Substitutions in a minibinder against an archaeal SCP2 domain

The target was an SCP2 sterol-binding domain-containing protein from a Nitrososphaeria archaeon. Its binding site was a largely helical surface of exposed hydrophobic side chains bordered by polar ones. All structures and changes in binding described here were computed, and none was measured.

Target sequence: MSSPYEALRELVGRISSDQKLLAELTKKERRFQFRPTDGAPFYLHISPGSIAVHEGETNNPTATVIAASSDLIDVFRGQADPFKLFFSGKLRVQGNLLEAQELARILGSARG

Starting binder, 82 residues: SMTAEEREAQAKADAKVLMKNFRKYVETIKQQFAADPELKRKTKEPFKKNSVEPVENILKDYPPGEAEKTLAEAKAELEKLD

Here is the predicted structure of the unmutated complex.
């Protein structure tokens, strides 16, 4: 049984093993808050040279992503297109949309 | 078992939702660019390119006529960032 928190940790583990993706993603400090509509919050903390996933909430996130846990799991596992969810209204983003778009692109590259 | 007419009607409904949310997205970015001209100068063209590809991918499952029409609408919306 998986949570979106665990699914993101799995994805981050793959990114951390890929020097090119890790370098691209960790050029600057960013924090992305995830708020499942039906589960506990967690966030992605990107630092120069490192990336980590934490339970709970962070202050002043770059962007906040709100969606059902099942949708987040599917996105993190490459089973759903985050842009399709966003433009259909099932996934909402608050804050810096430019940075959220870039995150979605980089995470999508980690799948392929 | 879904008829061509039913598929076309569904695609038109789906396209309306897509474009409603896409327009909101572009308007939000337009406001960010208005507040920060240097951000606009640096990121407008990459943003426009990065917004077209996701829409193209979504529209692959649409009937060709509706896909072409909707893609043209999305591209026209992005030109409002100029």
């Amino acid at each position: 049984m998986s949570s979106p928190y665990e699914a993101l940790r799995e994805l981050v583990g793959r990114i951390s093993s890929d020097q090119k993706l890790l370098a691209e993603l960790t050029k600057k400090e960013r924090r992305f808050q995830f708020r499942p509509t039906d589960g506990a919050p967690f966030y992605l903390h990107i630092s120069p040279g490192s990336i980590a996933v934490h339970e709970g909430e962070t202050n002043n996130p770059t962007a906040t992503v709100i969606a059902a846990s099942s949708d987040l799991i599917d996105v993190f596992r490459g089973q759903a297109d985050p842009f399709k969810l966003f433009f259909s209204g099932k996934l909402r983003v608050q804050g810096n949309l430019l940075e959220a778009q870039e995150l979605a692109r980089i995470l999508g590259s980690a799948r392929g | 078992s879904m008829t061509a007419e039913e598929r076309e009607a569904q695609a038109k409904a789906d396209a309306k939702v897509l474009m409603k949310n896409f327009r909101k997205y572009v308007e939000t970015i337009k406001q960010q660019f208005a507040a920060d001209p240097e951000l606009k100068r640096k990121t407008k063209e990459p943003f426009k390119k990065n917004s077209v590809e996701p829409v193209e991918n979504i529209l692959k499952d649409y009937p060709p006529g509706e896909a072409e029409k909707t893609l043209a609408e999305a591209k026209a919306e992005l030109e409002k960032l100029d």

Below, residues numbered above 80 belong to the target and all others to the binder. The binder's first helix lay against target F86, F87, S88, L97 and L98, and its second against F83, K84, L98 and Q101. Each candidate was compared with the parent, the best design up to that point.

The first candidate changed N to V at position 50, in the second helix. This binder was predicted to underperform the parent. N50 had lightly touched target Q101, E102 and R105. Valine may have suited such polar surroundings poorly, though the candidate had no reliable pose to confirm this.

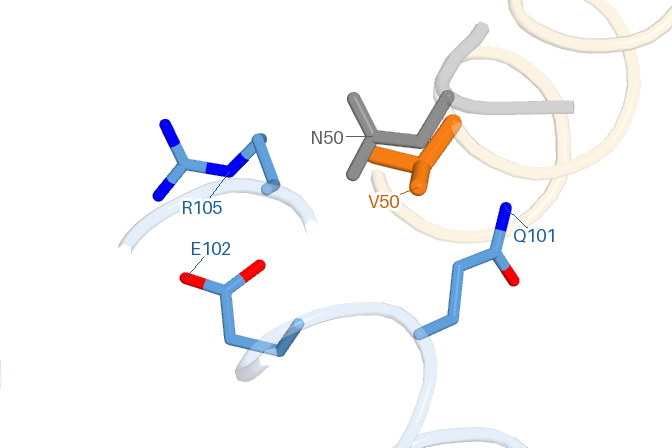
N to V at position 50 near target Q101, E102 and R105, with the old side chain gray, the new one orange and target residues blue. The close-ups each come from a single predicted structure, whose polar contacts are dashed; a bond that most other predictions lack is treated as absent in the text.

Changing P to I at position 54, also in the second helix, gave a predicted improvement in binding. Proline had packed against target F83, and isoleucine reached both F83 and Q101. Binder D61 gained a salt bridge to target K84, while I29 lost its packing on L97 and S51 its hydrogen bond to Q101. A larger hydrophobic side chain, free of proline's strain on a helix, plausibly fitted better. This candidate became the parent.

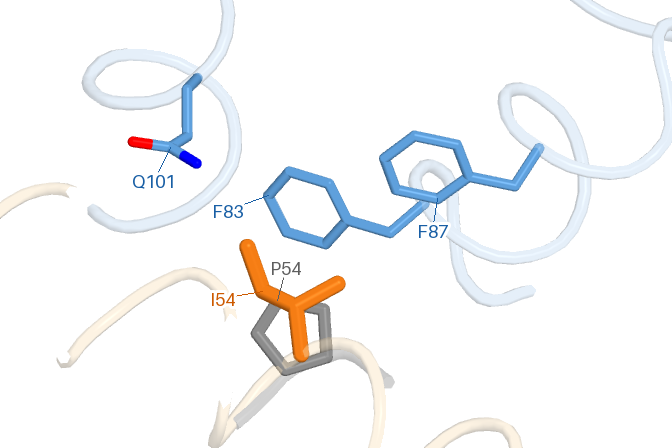
P to I at position 54, with target F83, F87 and Q101.

With V to A at position 17, in the first helix, the modelled grip was looser than before. Valine had rested on target S88, whereas alanine only grazed F87. Binder I29 regained contact with L97, but that apparently did not make up for the smaller side chain.

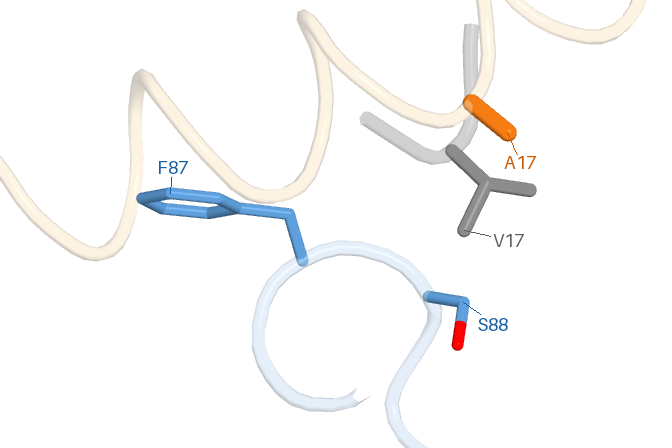
V to A at position 17, with target F87 and S88.

The next candidate combined F to L at position 47 with E to K at position 79. Its predicted binding was judged about equivalent, and the parent was kept. F47 had packed against target L98 and Q101, which leucine merely brushed. Position 79, in the third helix, made no steady contact either way. Binder I58 lost F83, but I29 and Q32 gained contacts with L97, perhaps offsetting the losses.

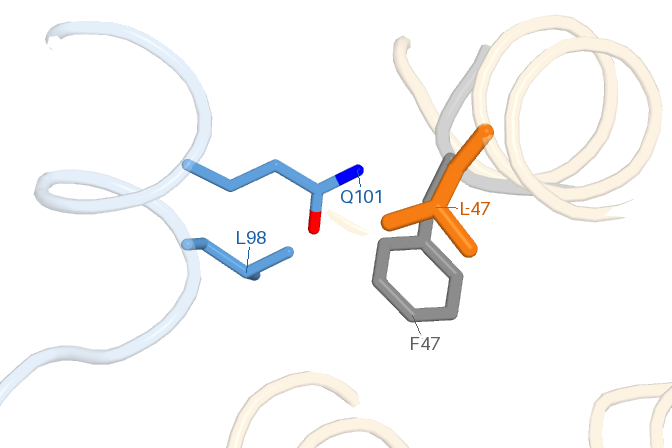
F to L at position 47, with target L98 and Q101.

Together, Y to R at position 25 and I to Y at position 29 were predicted to be strongly unfavorable. In the first helix, Y25 had packed against target F86, F87 and L97 and hydrogen-bonded to Q101, while I29 lay on L98. No dependable pose emerged. A charge among hydrophobic residues or a bulky ring beside L98 could each have been responsible.

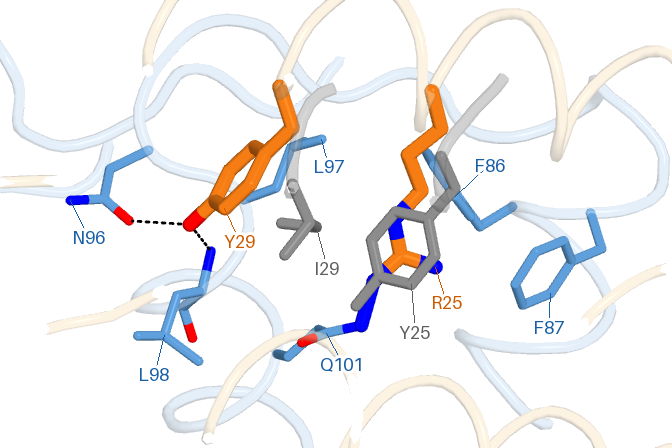
Y to R at position 25 and I to Y at position 29, with target F86, F87, N96, L97, L98 and Q101.

The binder with F to M at position 47 and I to V at position 54 fell far short of the parent in predicted binding. Methionine lost the ring's packing on target L98 and only skimmed Q101. Valine kept F83 and touched F87 in place of Q101. Binder F33 gained L98, but the V17 contact with S88, the I58 contact with F83 and the D61 salt bridge all disappeared, suggesting a shift across the interface.

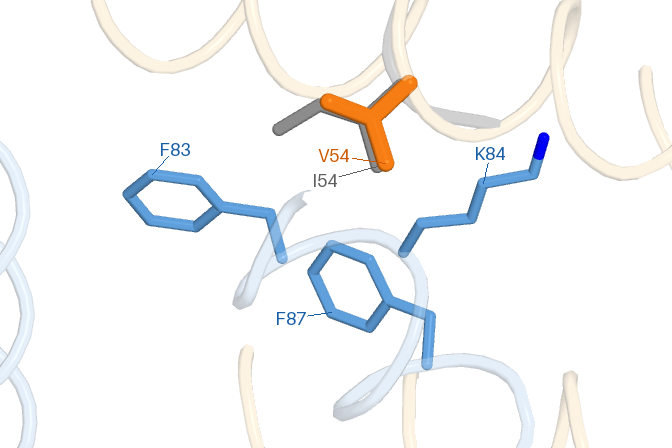
I to V at position 54, with target F83, K84 and F87 and the old binder laid onto the new pose.

Changing L to A at position 18 and F to Y at position 22 brought a predicted loss of binding. Both first-helix residues had packed against target F87. Tyrosine still did, but alanine hardly reached it. Either reduced cover of the target's ring or the added hydroxyl could explain the result.

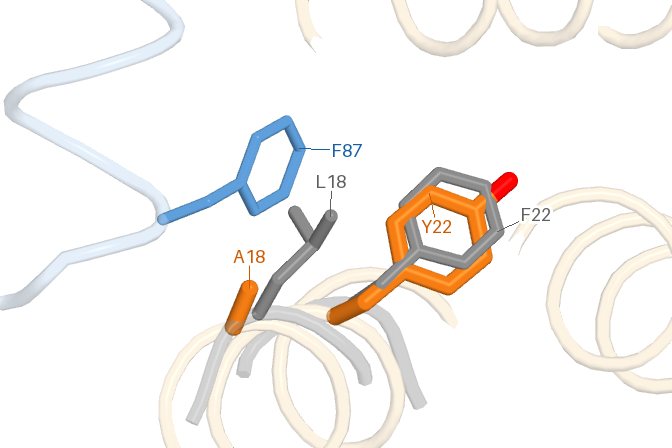
L to A at position 18 and F to Y at position 22, with target F87.

With Y to L at position 25 and N to K at position 57, the computed grip was looser. Leucine preserved the packing on target F86, F87 and L97 but could not hydrogen-bond to Q101. In the second helix, lysine replaced a hydrogen bond to target D81 with a salt bridge. Losing tyrosine's ring and hydroxyl was a plausible cost, although the substitutions were not separated.

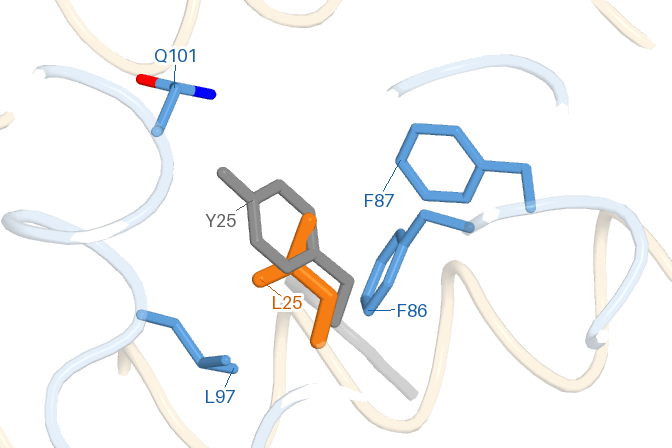
Y to L at position 25, with target F86, F87, L97 and Q101.

Another candidate paired Y to I at position 25 with N to Y at position 50. Its predicted binding was judged far worse, and it yielded no trustworthy pose. Isoleucine could not supply tyrosine's hydrogen bond to target Q101, and a large ring replaced an asparagine that had only grazed that residue. Either might have disturbed the fit.

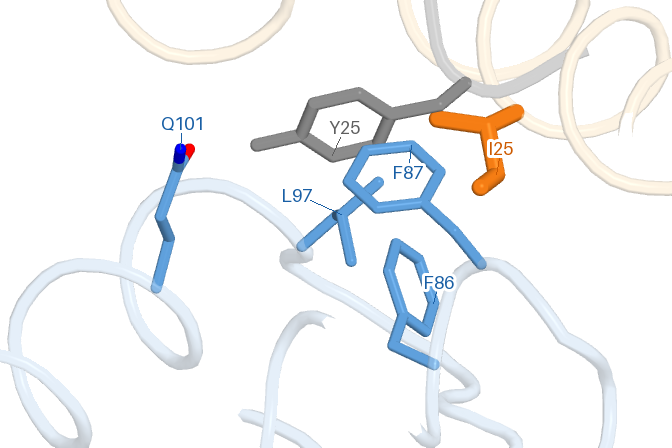
Y to I at position 25, with target F86, F87, L97 and Q101.

On its own, I to K at position 58 was predicted to be highly unfavorable. This second-helix isoleucine had packed against target F83 and K84. The candidate could not be placed with confidence, but lysine would presumably have put a positive charge against an aromatic ring and near another lysine.

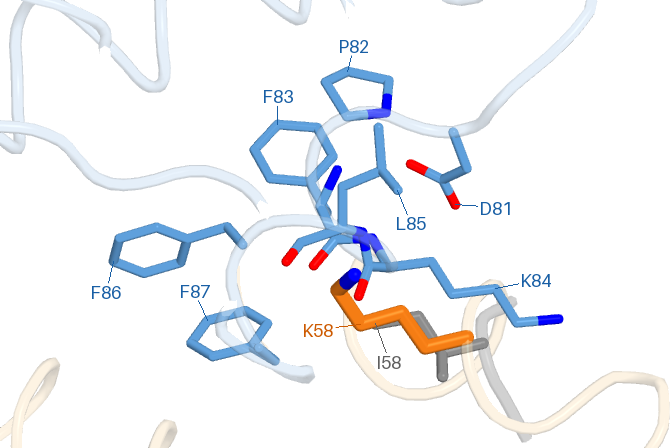
I to K at position 58, laid onto the earlier design's pose, with target residues D81 through F87.

The binder with A to P at position 4 and N to E at position 50 was predicted to outbind the parent. Position 4, near the start of the first helix, had no steady target contact before or after. Glutamate lightly touched target R105 as well as Q101, and binder Y25 gained packing on Q101. Attraction to the positive arginine was a reasonable explanation, though proline may have contributed. Both substitutions passed into the new parent.

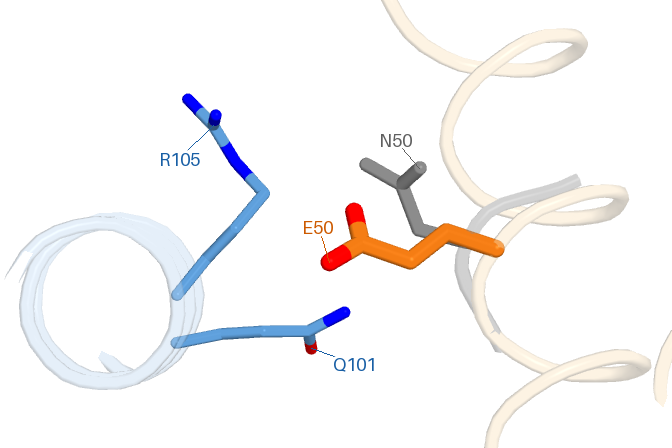
N to E at position 50, with target Q101 and R105.

Changing E back to N at position 50, along with I to Q at position 54, produced a large predicted loss. Asparagine still brushed target Q101 and R105, but without a charge. Glutamine kept F83 and added packing and a hydrogen bond to Q101. Binder L18 gained F87, while Y25 lost its packing on Q101 and Q32 its packing on L98. The new hydrogen bond seemingly could not repay the lost charge, the lost hydrophobicity, or both.

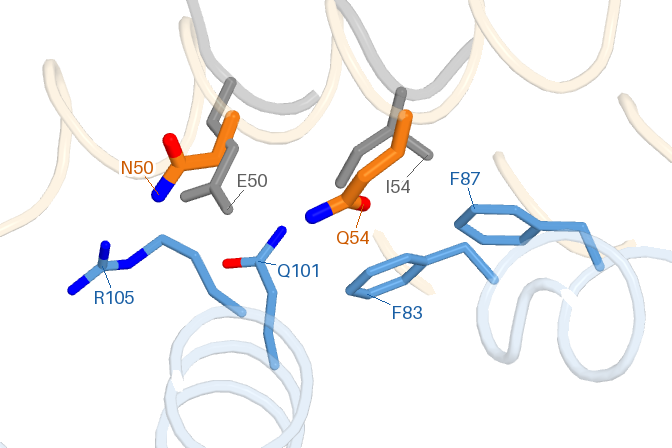
E to N at position 50 and I to Q at position 54, with target F83, F87, Q101 and R105.

With N to V at position 21 and F to I at position 22, the modelled grip was much looser. N21 had packed against target F87 and hydrogen-bonded to its backbone. Valine packed on F86 and F87 but could not form that bond, and isoleucine met F87 without an aromatic ring. Binder L18 and I54 gained F87, while Y25 lost packing on Q101 and I58 on F83. Extra hydrophobic contact with F87 appeared to be a poor replacement for the original arrangement.

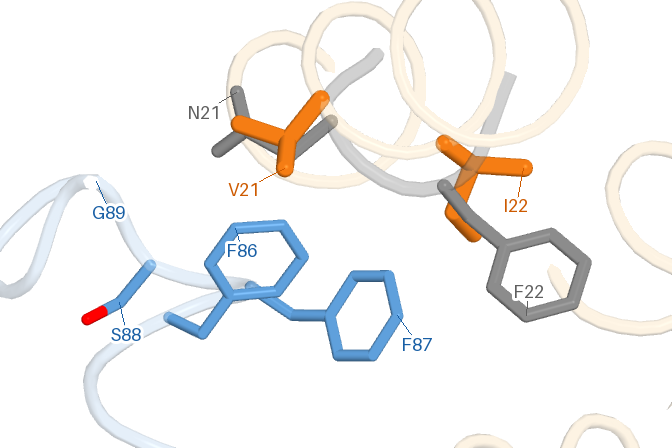
N to V at position 21 and F to I at position 22, with target F86, F87, S88 and G89.

A further candidate carried T to I at position 28 and I to V at position 54. Its computed binding was judged far worse. Position 28 still packed against target L97 and position 54 against F83, so the direct contacts explained little. Elsewhere, binder Y25 and F47 lost packing on Q101, and Q32 on L98. Both candidates with V54 had fared badly, but each carried a second substitution.

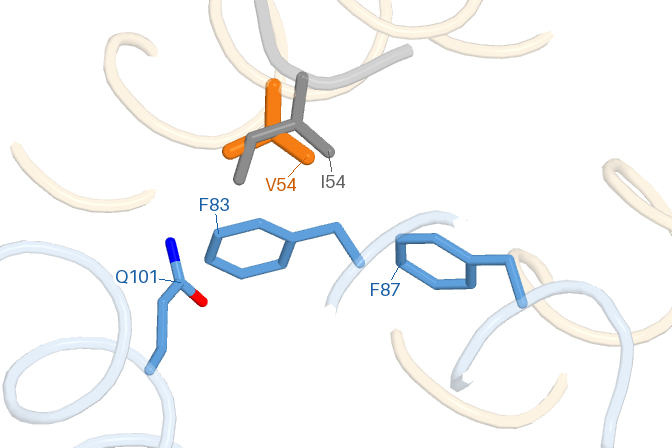
I to V at position 54, with target F83, F87 and Q101.

Changing E to A at position 27 was predicted to be roughly neutral, and the parent was retained. Neither side chain at this first-helix position made steady contact with the target. Binder Y25 lost its packing on Q101, to little apparent effect.

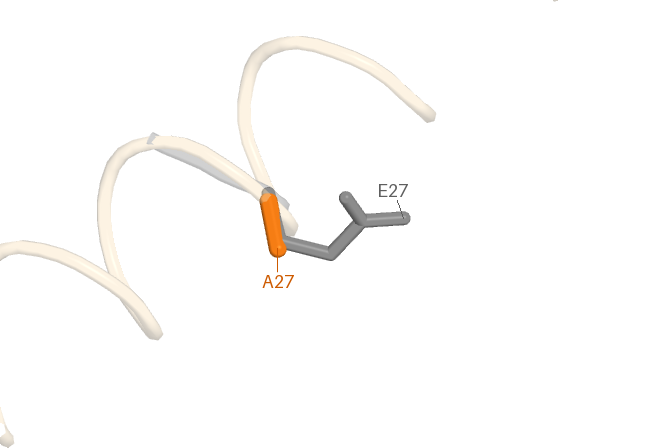
E to A at position 27, with no target residue close enough to be drawn.

The binder with V to M at position 17 and L to M at position 39 was predicted to underperform the parent by a wide margin. M17 only grazed target F87 and S88, where valine had packed on S88. In the second helix, M39 kept leucine's contact with L98. As with alanine earlier, position 17 lost its seat on S88, hinting that valine's compact, branched shape mattered, though M39 might share the blame.

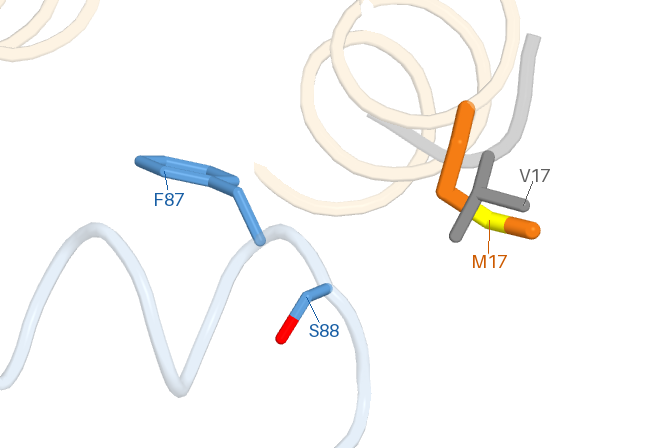
V to M at position 17, with target F87 and S88.

Changing T to I at position 43 and S to V at position 51 gave a predicted improvement. Threonine had made no steady contact, whereas isoleucine just reached target L98. Valine, like serine, touched Q101 lightly, and binder Y25 lost packing there. These faint contacts did not settle the cause, though the second helix may have benefited from a more hydrophobic face. Both substitutions were carried forward.

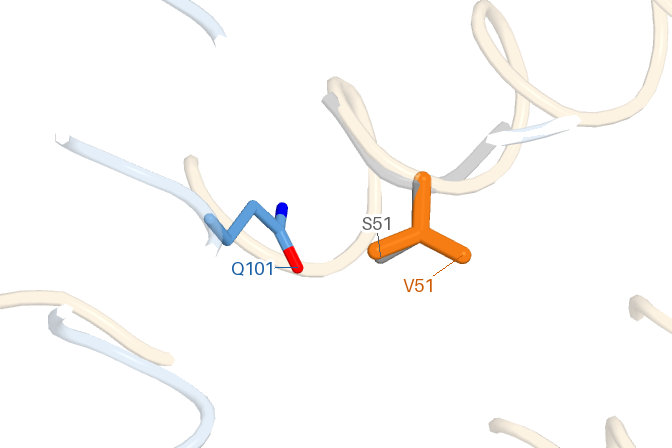
S to V at position 51, with target Q101.

That candidate was the best overall and was predicted to bind far better than the start, with a confidently modelled interface. It carried P4, I43, E50, V51 and I54.

Final binder: SMTPEEREAQAKADAKVLMKNFRKYVETIKQQFAADPELKRKIKEPFKKEVVEIVENILKDYPPGEAEKTLAEAKAELEKLD

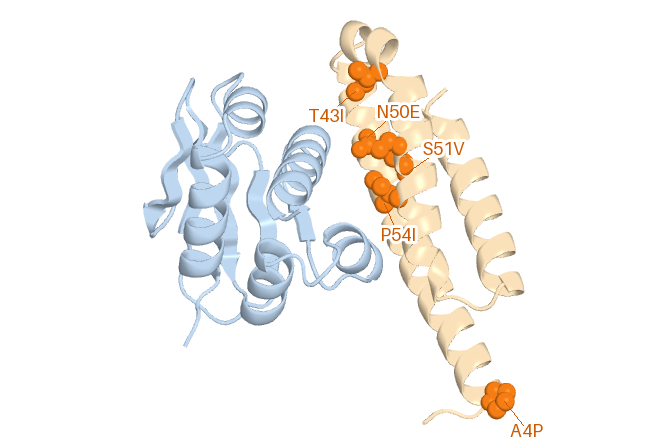
The final complex, with the target pale blue, the binder pale orange and side chains that differ from the start as orange spheres.

Overall, the predictions favored hydrophobic cover of the target's exposed rings and leucines, with polar partners around it. On the binder's first helix, that meant valine at 17 against S88, asparagine at 21 bonding to the F87 backbone, phenylalanine at 22 against F87, and tyrosine at 25 spanning F86, F87 and L97 while bonding to Q101. Binder T28, I29, Q32, F33 and F47 covered the region from N96 to L98. On the second helix, the predictions favored isoleucines at 54 and 58 over F83, and the final model paired binder E50 with target R105 and D61 with K84. The hydrophobic pair at 43 and 51 was also favored.

The clearest substitutions to avoid were lysine at 58, alanine at 17 and valine at 50. Replacing Y25, N21, F22 or I54 was also disfavored, although that evidence came from paired substitutions. A new hydrogen bond or salt bridge did not by itself ensure better predicted binding when existing interactions were given up alongside it.